Target, a plasmid stabilization protein from Rhizobium: MTYEIRYTKDALDDLDRLYTYLVQYDLALAERAYTAVQAAISSLERLPLIHRMAKGGDPALREMVIAFGTTGYVVLYRIVSDDLLTVAAIRHQREDDYR

Starting binder, a nanobody (VHH): EVQLVESGGGLVQAGDSLRLSCTASGRIPRYYIMAWFRQAPGKEREFVSVIRWSDGSTDYADSVRGRFSISADSAKNTVYLQMNSLKPEDTAVYYCAVLGFELDEGGRLTLLKPHWGQGTQVTVSS

Predicted starting complex, target first:
């Protein structure tokens, strides 16, 4: 059984901004980081419940931490139903809120 | 597949200006950015400037900030790099790149392989 993954506009904007930021410093690193984020998000199709709950007590809202070298990314997603989740935000671990 | 053609390079003197163009054709990604990179002899390719097609936001390498300006004509799928106050250290082959991703029918994101132009030579004599 697998989950369909949808993205909010904010999440797509986050992906675009993170990629644009990394490209300015190292294109090869940007590709590896983006590929890692994409692969981690794809894993949610099968195992969305193994990641920690987000703050605020909502059991449908979860965070996936993605390690990447000496840094990482955090993906905020909502389990909408038994077969659907929505990625709501993506941030770098050392970034302030970038809504 | 997307194809990129750069133009506008040449030989100029320090202090002069040049305007580079990059025209994209073929299959252009839905979510993409266009960027300029440059490569001087014996050095690695380095970032120069970027524009996000979706909202027109721009950014620049510190070495060119204030001197170079990136802009887009979405009707022509063309990005320009206006280079003012050129210095000998700006001498390089300038490459245009399209970077992006797609959503498929199932909502999966796919990072697309970067697409590069052939480059255009800019030479700034002192």
């Amino acid at each position: 059984m697998t989950y369909e993954i949808r993205y909010t506009k904010d999440a797509l904007d986050d992906l675009d901004r993170l990629y644009t930021y990394l490209v300015q410093y190292d294109l090869a690193l940007a590709e590896r980081a983006y590929t890692a984020v994409q692969a981690a998000i794809s894993s949610l199709e099968r195992l969305p419940l193994i990641h920690r709950m987000a703050k605020g007590g909502d059991p449908a809202l979860r965070e996936m931490v993605i390690a990447f070298g000496t840094t990482g990314y955090v993906v905020l997603y909502r389990i909408v139903s038994d077969d659907l989740l929505t990625v709501a935000a993506i941030r770098h671990q050392r970034e302030d809120d970038y809504r | 597949e997307v194809q990129l053609v750069e133009s506008g390079g040449g030989l100029v003197q320090a202090g002069d200006s040049l305007r580079l163009s990059c025209t994209a054709s073929g299959r252009i990604p839905r979510y993409y950015i266009m960027a300029w990179f440059r490569q001087a002899p014996g050095k690695e390719r380095e970032f120069v400037s970027v524009i996000r097609w979706s909202d027109g936001s721009t950014d620049y390498a510190d070495s060119v900030r204030g001197r170079f300006s990136i802009s887009a004509d979405s009707a022509k799928n063309t990005v320009y790099l206006q280079m003012n106050s050129l210095k000998p250290e700006d001498t390089a082959v300038y490459y245009c790149a399209v970077l992006g991703f797609e959503l498929d029918e199932g909502g999966r994101l796919t990072l697309l392989k970067p697409h590069w132009g052939q480059g255009t030579q800019v030479t700034v004599s002192s």

The site is mostly helical, with target Tyr7 contributed by a strand. The binder's CDR3 covers target Leu12, Leu15, Tyr19 and Tyr34, while CDR2 faces Asp16, Thr20 and Gln24. Numbering is sequential along each chain, not by an antibody scheme. All structures, and all judgments of whether binding rises, falls or holds, are computed rather than measured. Each variant is compared with the reference, the best design up to that point.

## Variant 1: Leu112Thr

Binder Leu112, in CDR3, has no consistent contact with the target. The substitution is predicted to be harmless. Threonine also stays clear, which probably explains the indifference, and the starting design remains the reference.

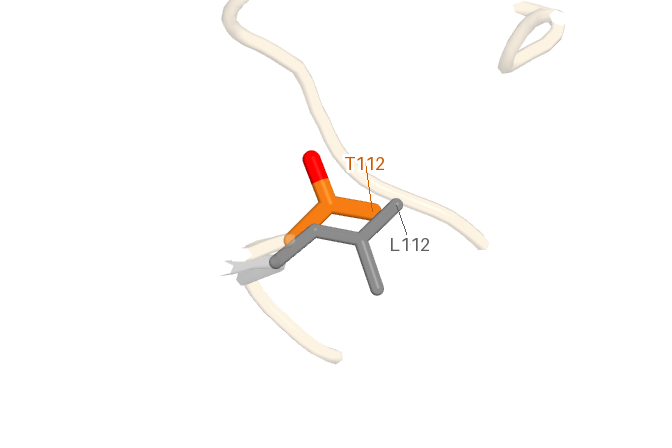
Leu112Thr, with no target residue near enough to draw; close-ups show old side chains gray, new ones orange and target residues blue. Only one of the repeated predictions is pictured each time, with dashes for its possible hydrogen bonds; a bond that most other predictions lack is treated as absent in the text.

## Variant 2: Arg52Asp + Leu99Tyr

Binder Arg52 (CDR2) lies against target Asp16 and Thr20, and Leu99 (CDR3) against Tyr19, Val23 and Leu27. Predicted binding is much weaker, and no reliable complex emerges. Aspartate may repel Asp16, and tyrosine may crowd the hydrophobic patch, but the two effects cannot be separated.

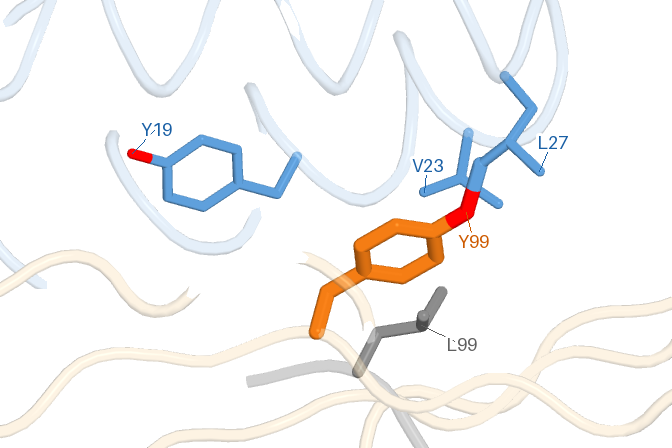
Leu99Tyr beside target Tyr19, Val23 and Leu27.

## Variant 3: Gly107Asp

Binder Gly107, in CDR3, only grazes target Ile5 and Tyr7. Affinity is expected to stay about the same. Aspartate forms a salt bridge with target Arg6, perhaps gaining no more than it costs to strip water from the charges. It is not kept.

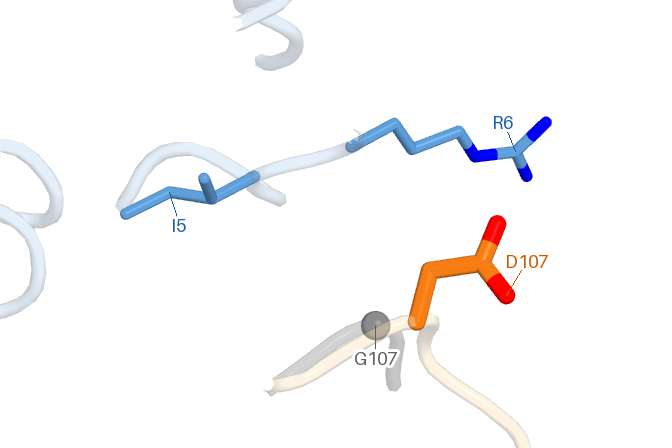
Gly107Asp with target Ile5 and Arg6.

## Variant 4: Arg52Tyr + Gly100His

Binder Arg52 contacts target Asp16 and Thr20, while Gly100 (CDR3) brushes Tyr19. The pair is computed to be highly unfavorable. The binder's placement becomes uncertain, so no new contacts can be assigned. Either ring could be too bulky for its position.

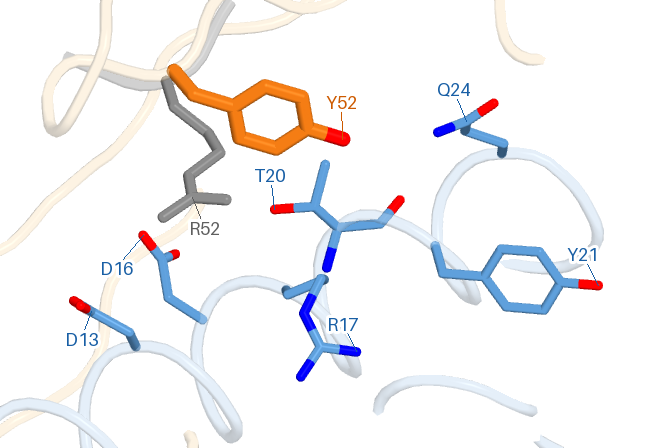
Arg52Tyr, overlaid on the reference pose, near target Asp16, Arg17 and Thr20.

## Variant 5: Leu99Trp + Phe101Val

In CDR3, binder Leu99 meets target Tyr19, Val23 and Leu27, and Phe101 meets Leu12, Leu15 and Tyr34. Together the substitutions are expected to reduce affinity. Tryptophan misses Leu27, and valine retains only Leu12. Despite some new contacts elsewhere, hydrogen bonds to target Gln24 and Gln38 disappear, suggesting that the altered side-chain sizes unseat the loop.

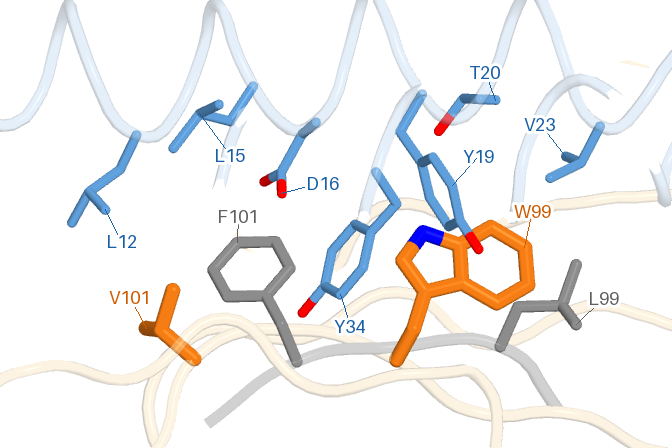
Leu99Trp + Phe101Val among target Leu12, Leu15, Tyr19, Val23 and Tyr34.

## Variant 6: Arg52Ser + Leu109Gly

Binder Arg52 rests on target Asp16 and Thr20. Leu109, in CDR3, contacts Tyr7 and Leu15 and hydrogen-bonds to Gln38 through the backbone. Predicted binding is essentially unchanged. Serine hydrogen-bonds to Asp16, while glycine only skims Gln38 and Ser42. The contacts do not explain why losing so much side chain costs so little. Neither substitution is kept.

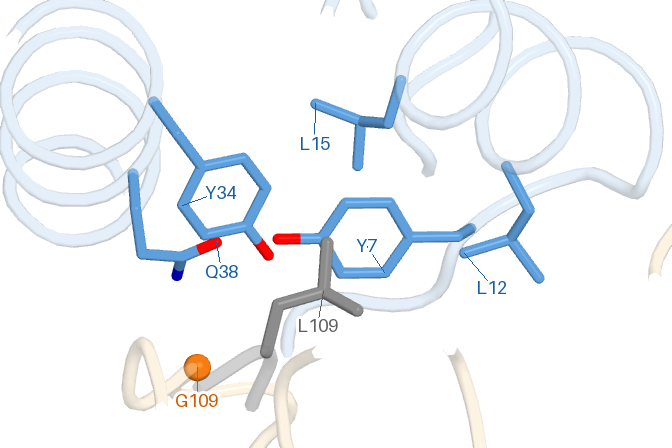
Leu109Gly with target Tyr7, Leu15 and Gln38.

## Variant 7: Pro29Ser + Leu112Thr

Neither binder Pro29 (CDR1) nor Leu112 has a lasting contact with the target. The combination is expected to enhance affinity and becomes the reference. The new residues also stay off the target, but binder Tyr31 gains target Asp16 and Ile33 gains Tyr19, while Leu103 leaves Tyr7. Leu112Thr alone was neutral, which points to Pro29Ser, by itself or in concert. Removing proline's backbone constraint may let CDR1 settle closer.

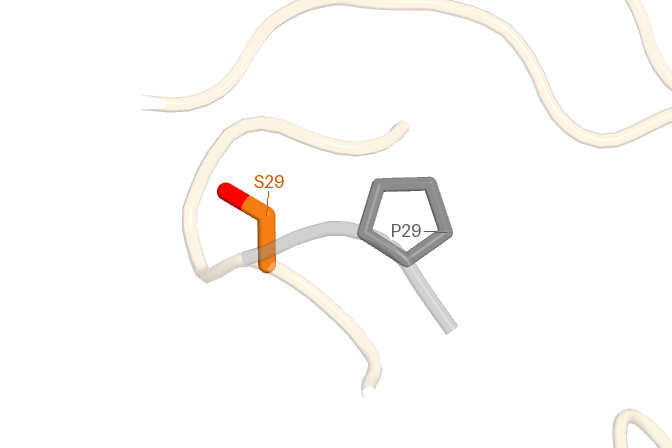
Pro29Ser, with no target residue within drawing range.

## Variant 8: Ile33Val

Binder Ile33, in CDR1, sits against target Tyr19, Thr20 and Val23. Shortening it is predicted to be harmful. Valine makes only glancing contact with Asp16 and Thr20, and binder Phe37 loses target Leu27. Isoleucine's extra carbon appears necessary to reach the helix.

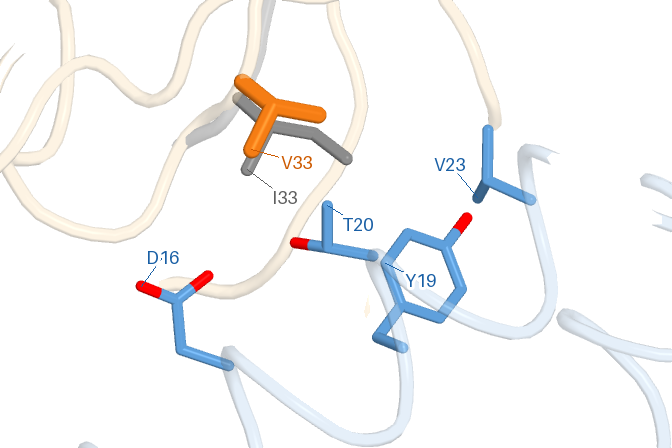
Ile33Val facing target Asp16, Tyr19, Thr20 and Val23.

## Variant 9: Gly100Ala

Binder Gly100 lightly touches target Tyr19. With alanine, predicted binding is weaker. The methyl group finds no steady partner, and although binder Leu103 regains target Tyr7, Arg52 loses Thr20 and Leu99 loses Val23. The loop may depend on glycine's small size or backbone freedom.

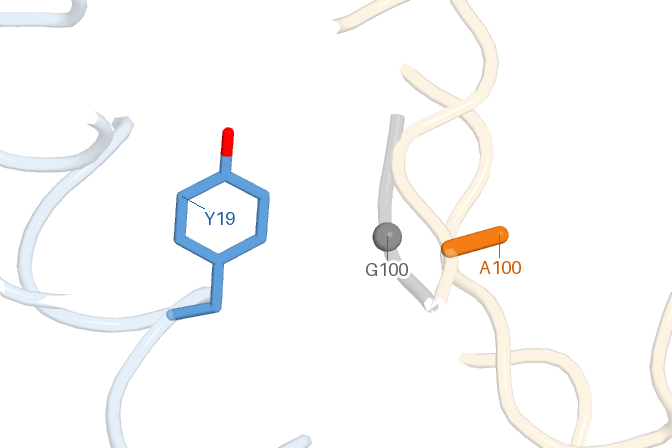
Gly100Ala next to target Tyr19.

## Variant 10: Gly100Phe

The same binder glycine, at the edge of target Tyr19, now becomes aromatic. This is computed to be unfavorable. The ring forms no stable contact, and its neighbors suffer: Leu99 loses target Val23 and Phe101 loses Tyr34, though Leu103 recovers Tyr7. As with alanine, a side chain here seems to displace CDR3.

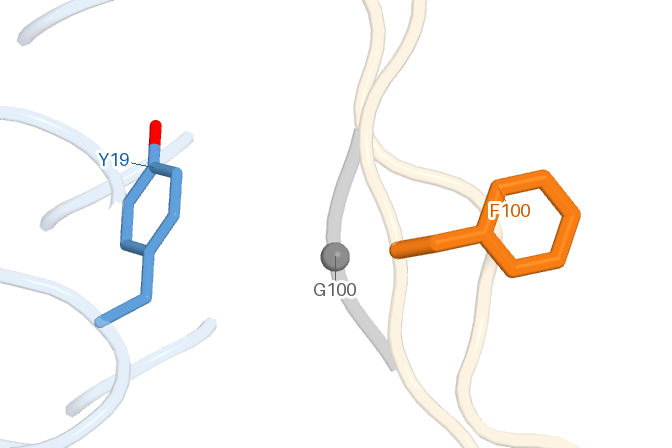
Gly100Phe next to target Tyr19.

## Variant 11: Leu103Phe

Binder Leu103, in CDR3, contacts target Leu12. The swap is expected to preserve affinity. Phenylalanine meets the same leucine without adding a partner, and binder Phe37 slips off target Leu27. Either hydrophobic residue apparently serves, and leucine stays.

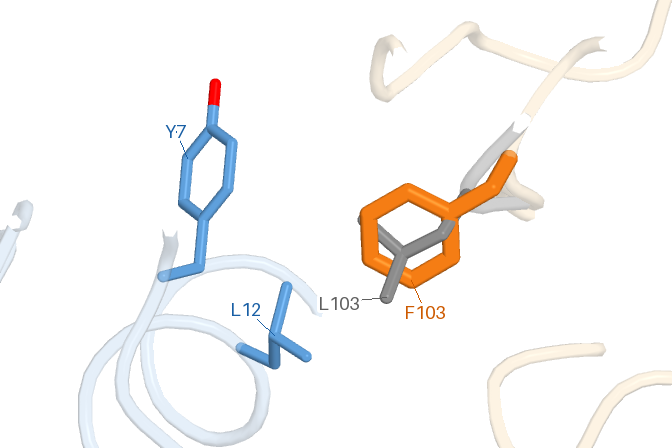
Leu103Phe with target Tyr7 and Leu12.

## Variant 12: Gly107Trp

Binder Gly107 has only marginal contact with target Ile5 and Tyr7. Tryptophan is predicted to be helpful, and this variant becomes the reference. The new residue lies along target Arg6 and Tyr7, and binder Leu103 returns to Tyr7. A broad ring probably buries strand surface that neither glycine nor aspartate could cover.

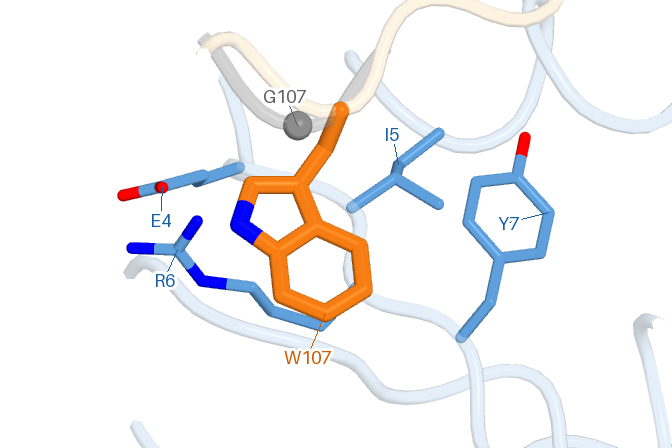
Gly107Trp along target Glu4, Ile5, Arg6 and Tyr7.

## Variant 13: Arg52Gln + Gly100His

In the current reference, binder Arg52 forms a salt bridge with target Asp16 and contacts Arg17 and Thr20, while Gly100 still brushes Tyr19. The pair is expected to reduce affinity sharply, and no trustworthy binding mode is found. Glutamine removes the charge and histidine fills a position that seems to need glycine, so either or both may be responsible.

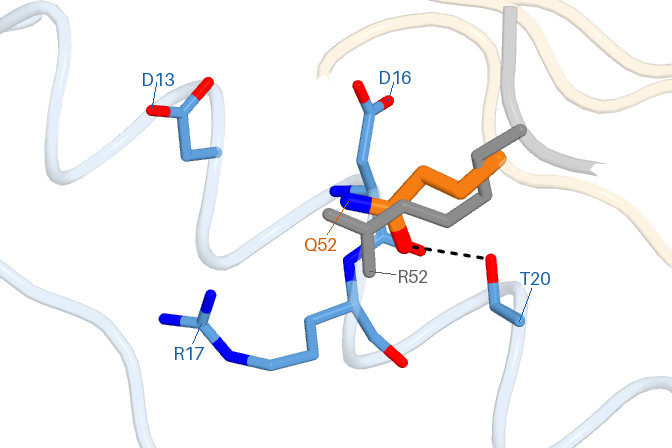
Arg52Gln near target Asp13, Asp16, Arg17 and Thr20.

## Variant 14: Ile33Val

This substitution is now made with Trp107 present, and binder Ile33 still contacts target Tyr19, Thr20 and Val23. Predicted binding is far weaker. Valine holds only Thr20, and Trp107 loses target Tyr7. The shorter side chain again seems unable to fill this space, with effects that may extend across the interface.

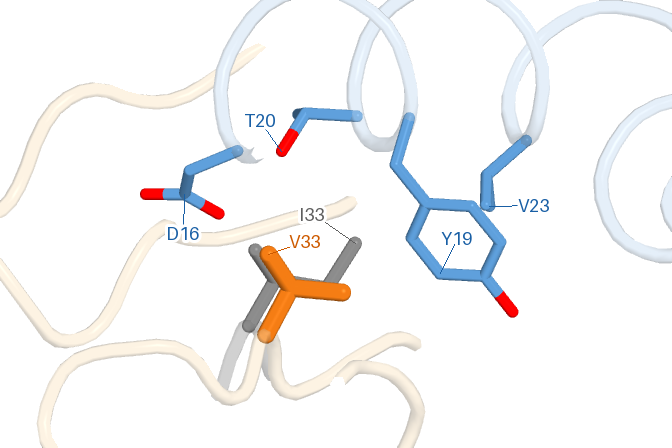
Ile33Val opposite target Tyr19, Thr20 and Val23.

## Variant 15: Arg52Ser

Binder Arg52, paired with target Asp16 and touching Arg17 and Thr20, is replaced on its own. The result is computed to be strongly unfavorable. Serine hydrogen-bonds to Asp16 but reaches neither of the others; binder Tyr31 also loses Asp16, and Trp107 loses Tyr7. Serine was tolerated alongside Leu109Gly in the starting design, where Arg52 made no salt bridge, so arginine's value probably depends on the surrounding geometry.

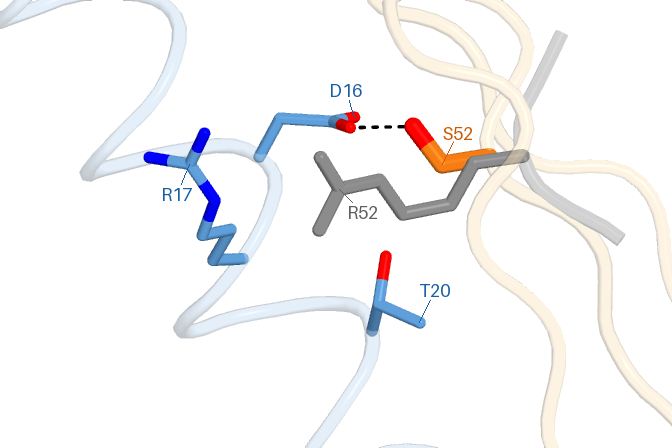
Arg52Ser with target Asp16, Arg17 and Thr20.

## Variant 16: Tyr31Arg

Binder Tyr31, in CDR1, leans on target Leu12 and Asp16. Arginine is predicted to be harmful. It keeps Leu12 and forms salt bridges with Asp13 and Asp16, but binder Arg52 loses its own bridge to Asp16 and Trp107 leaves Tyr7. The arginines may compete for the same carboxylate.

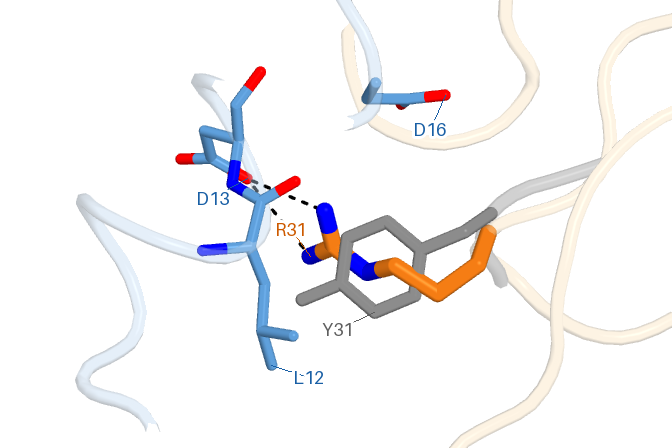
Tyr31Arg with target Leu12, Asp13 and Asp16.

## Variant 17: Val50Ile + Arg52Val

In CDR2, binder Val50 touches target Thr20 and Gln24, and Arg52 engages Asp16, Arg17 and Thr20. The two substitutions are expected to lower affinity. Isoleucine adds Val23 just as binder Ile33 loses it, and Val52 keeps only Thr20. The salt bridge and binder Ser54's hydrogen bond to Asp16 both vanish. Neglect of Asp16 is a plausible cause, though Val50Ile is untested alone.

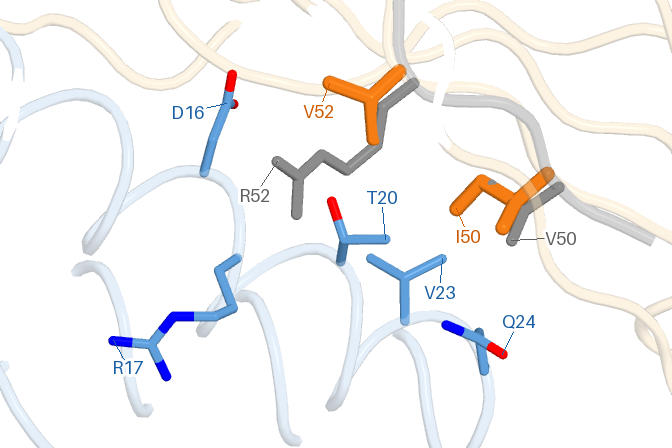
Val50Ile + Arg52Val facing target Asp16, Arg17, Thr20, Val23 and Gln24.

## Variant 18: Thr110Pro

Binder Thr110, in CDR3, just reaches target Tyr34. With proline, predicted binding is stronger, and the substitution is kept. Proline has no steady target contact, but binder Tyr31 gains a hydrogen bond to target Asp13 and Trp107 reaches Ile5. Leu103 gives up Tyr7, and Leu109 loses its backbone hydrogen bond to Gln38. The benefit is probably indirect, with proline holding the loop in a better-fitting shape.

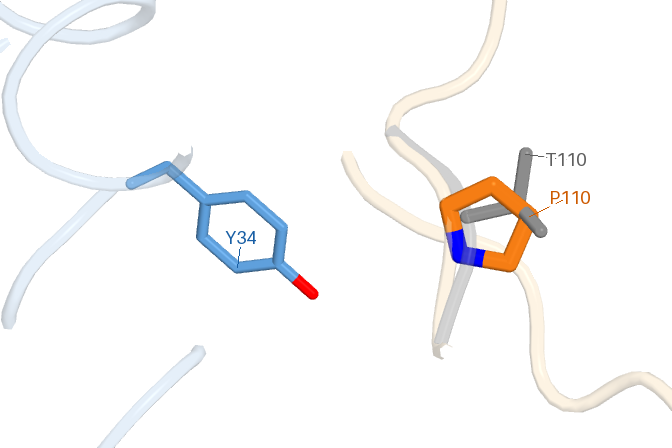
Thr110Pro near target Tyr34.

## The final design

The best design overall carries Pro29Ser + Gly107Trp + Thr110Pro + Leu112Thr. Its predicted binding is far stronger than that of the starting design, and its interface is modelled with confidence.

Final sequence: EVQLVESGGGLVQAGDSLRLSCTASGRISRYYIMAWFRQAPGKEREFVSVIRWSDGSTDYADSVRGRFSISADSAKNTVYLQMNSLKPEDTAVYYCAVLGFELDEGWRLPLTKPHWGQGTQVTVSS

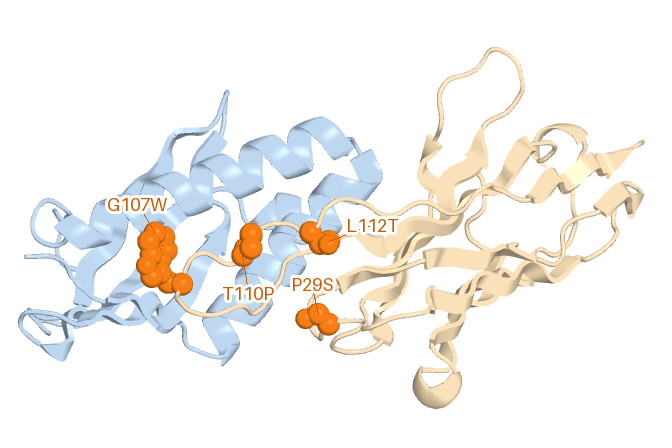
The final complex, target pale blue and binder pale orange, with side chains that differ from the start as orange spheres.

## What this target wants

The predictions favor a closely fitted hydrophobic center. Binder Ile33 and Leu99 cover target Tyr19 and Val23, with Leu99 extending to Leu27, while Phe101 and Leu111 meet Tyr34. Position 103 accepts leucine or phenylalanine against target Leu12. At the target's strand, a large aromatic residue is preferred at 107: in the final model, Trp107 contacts Ile5, Ser42 and Glu45, with hydrogen bonds to Glu45 and, through the backbone, to Tyr7.

On the polar side, the predictions favor binder Arg52 paired with target Asp16, supported by Ser54, and tyrosine at 31 spanning Leu12, Asp13 and Asp16. Binder Asp59 hydrogen-bonds to target Gln24. Binder Arg30 sits near the like-charged target Lys9, an untested possible weakness. Loop shape also seems to count, favoring serine at 29 (tested only with Thr112), glycine at 100 and proline at 110.

The predictions argue against shortening Ile33, adding a side chain at 100, combining a larger residue at 99 with a smaller one at 101, or removing Arg52 once its salt bridge has formed. A new salt bridge is not enough in itself: aspartate at 107 brings no predicted gain, and arginine at 31 a predicted loss.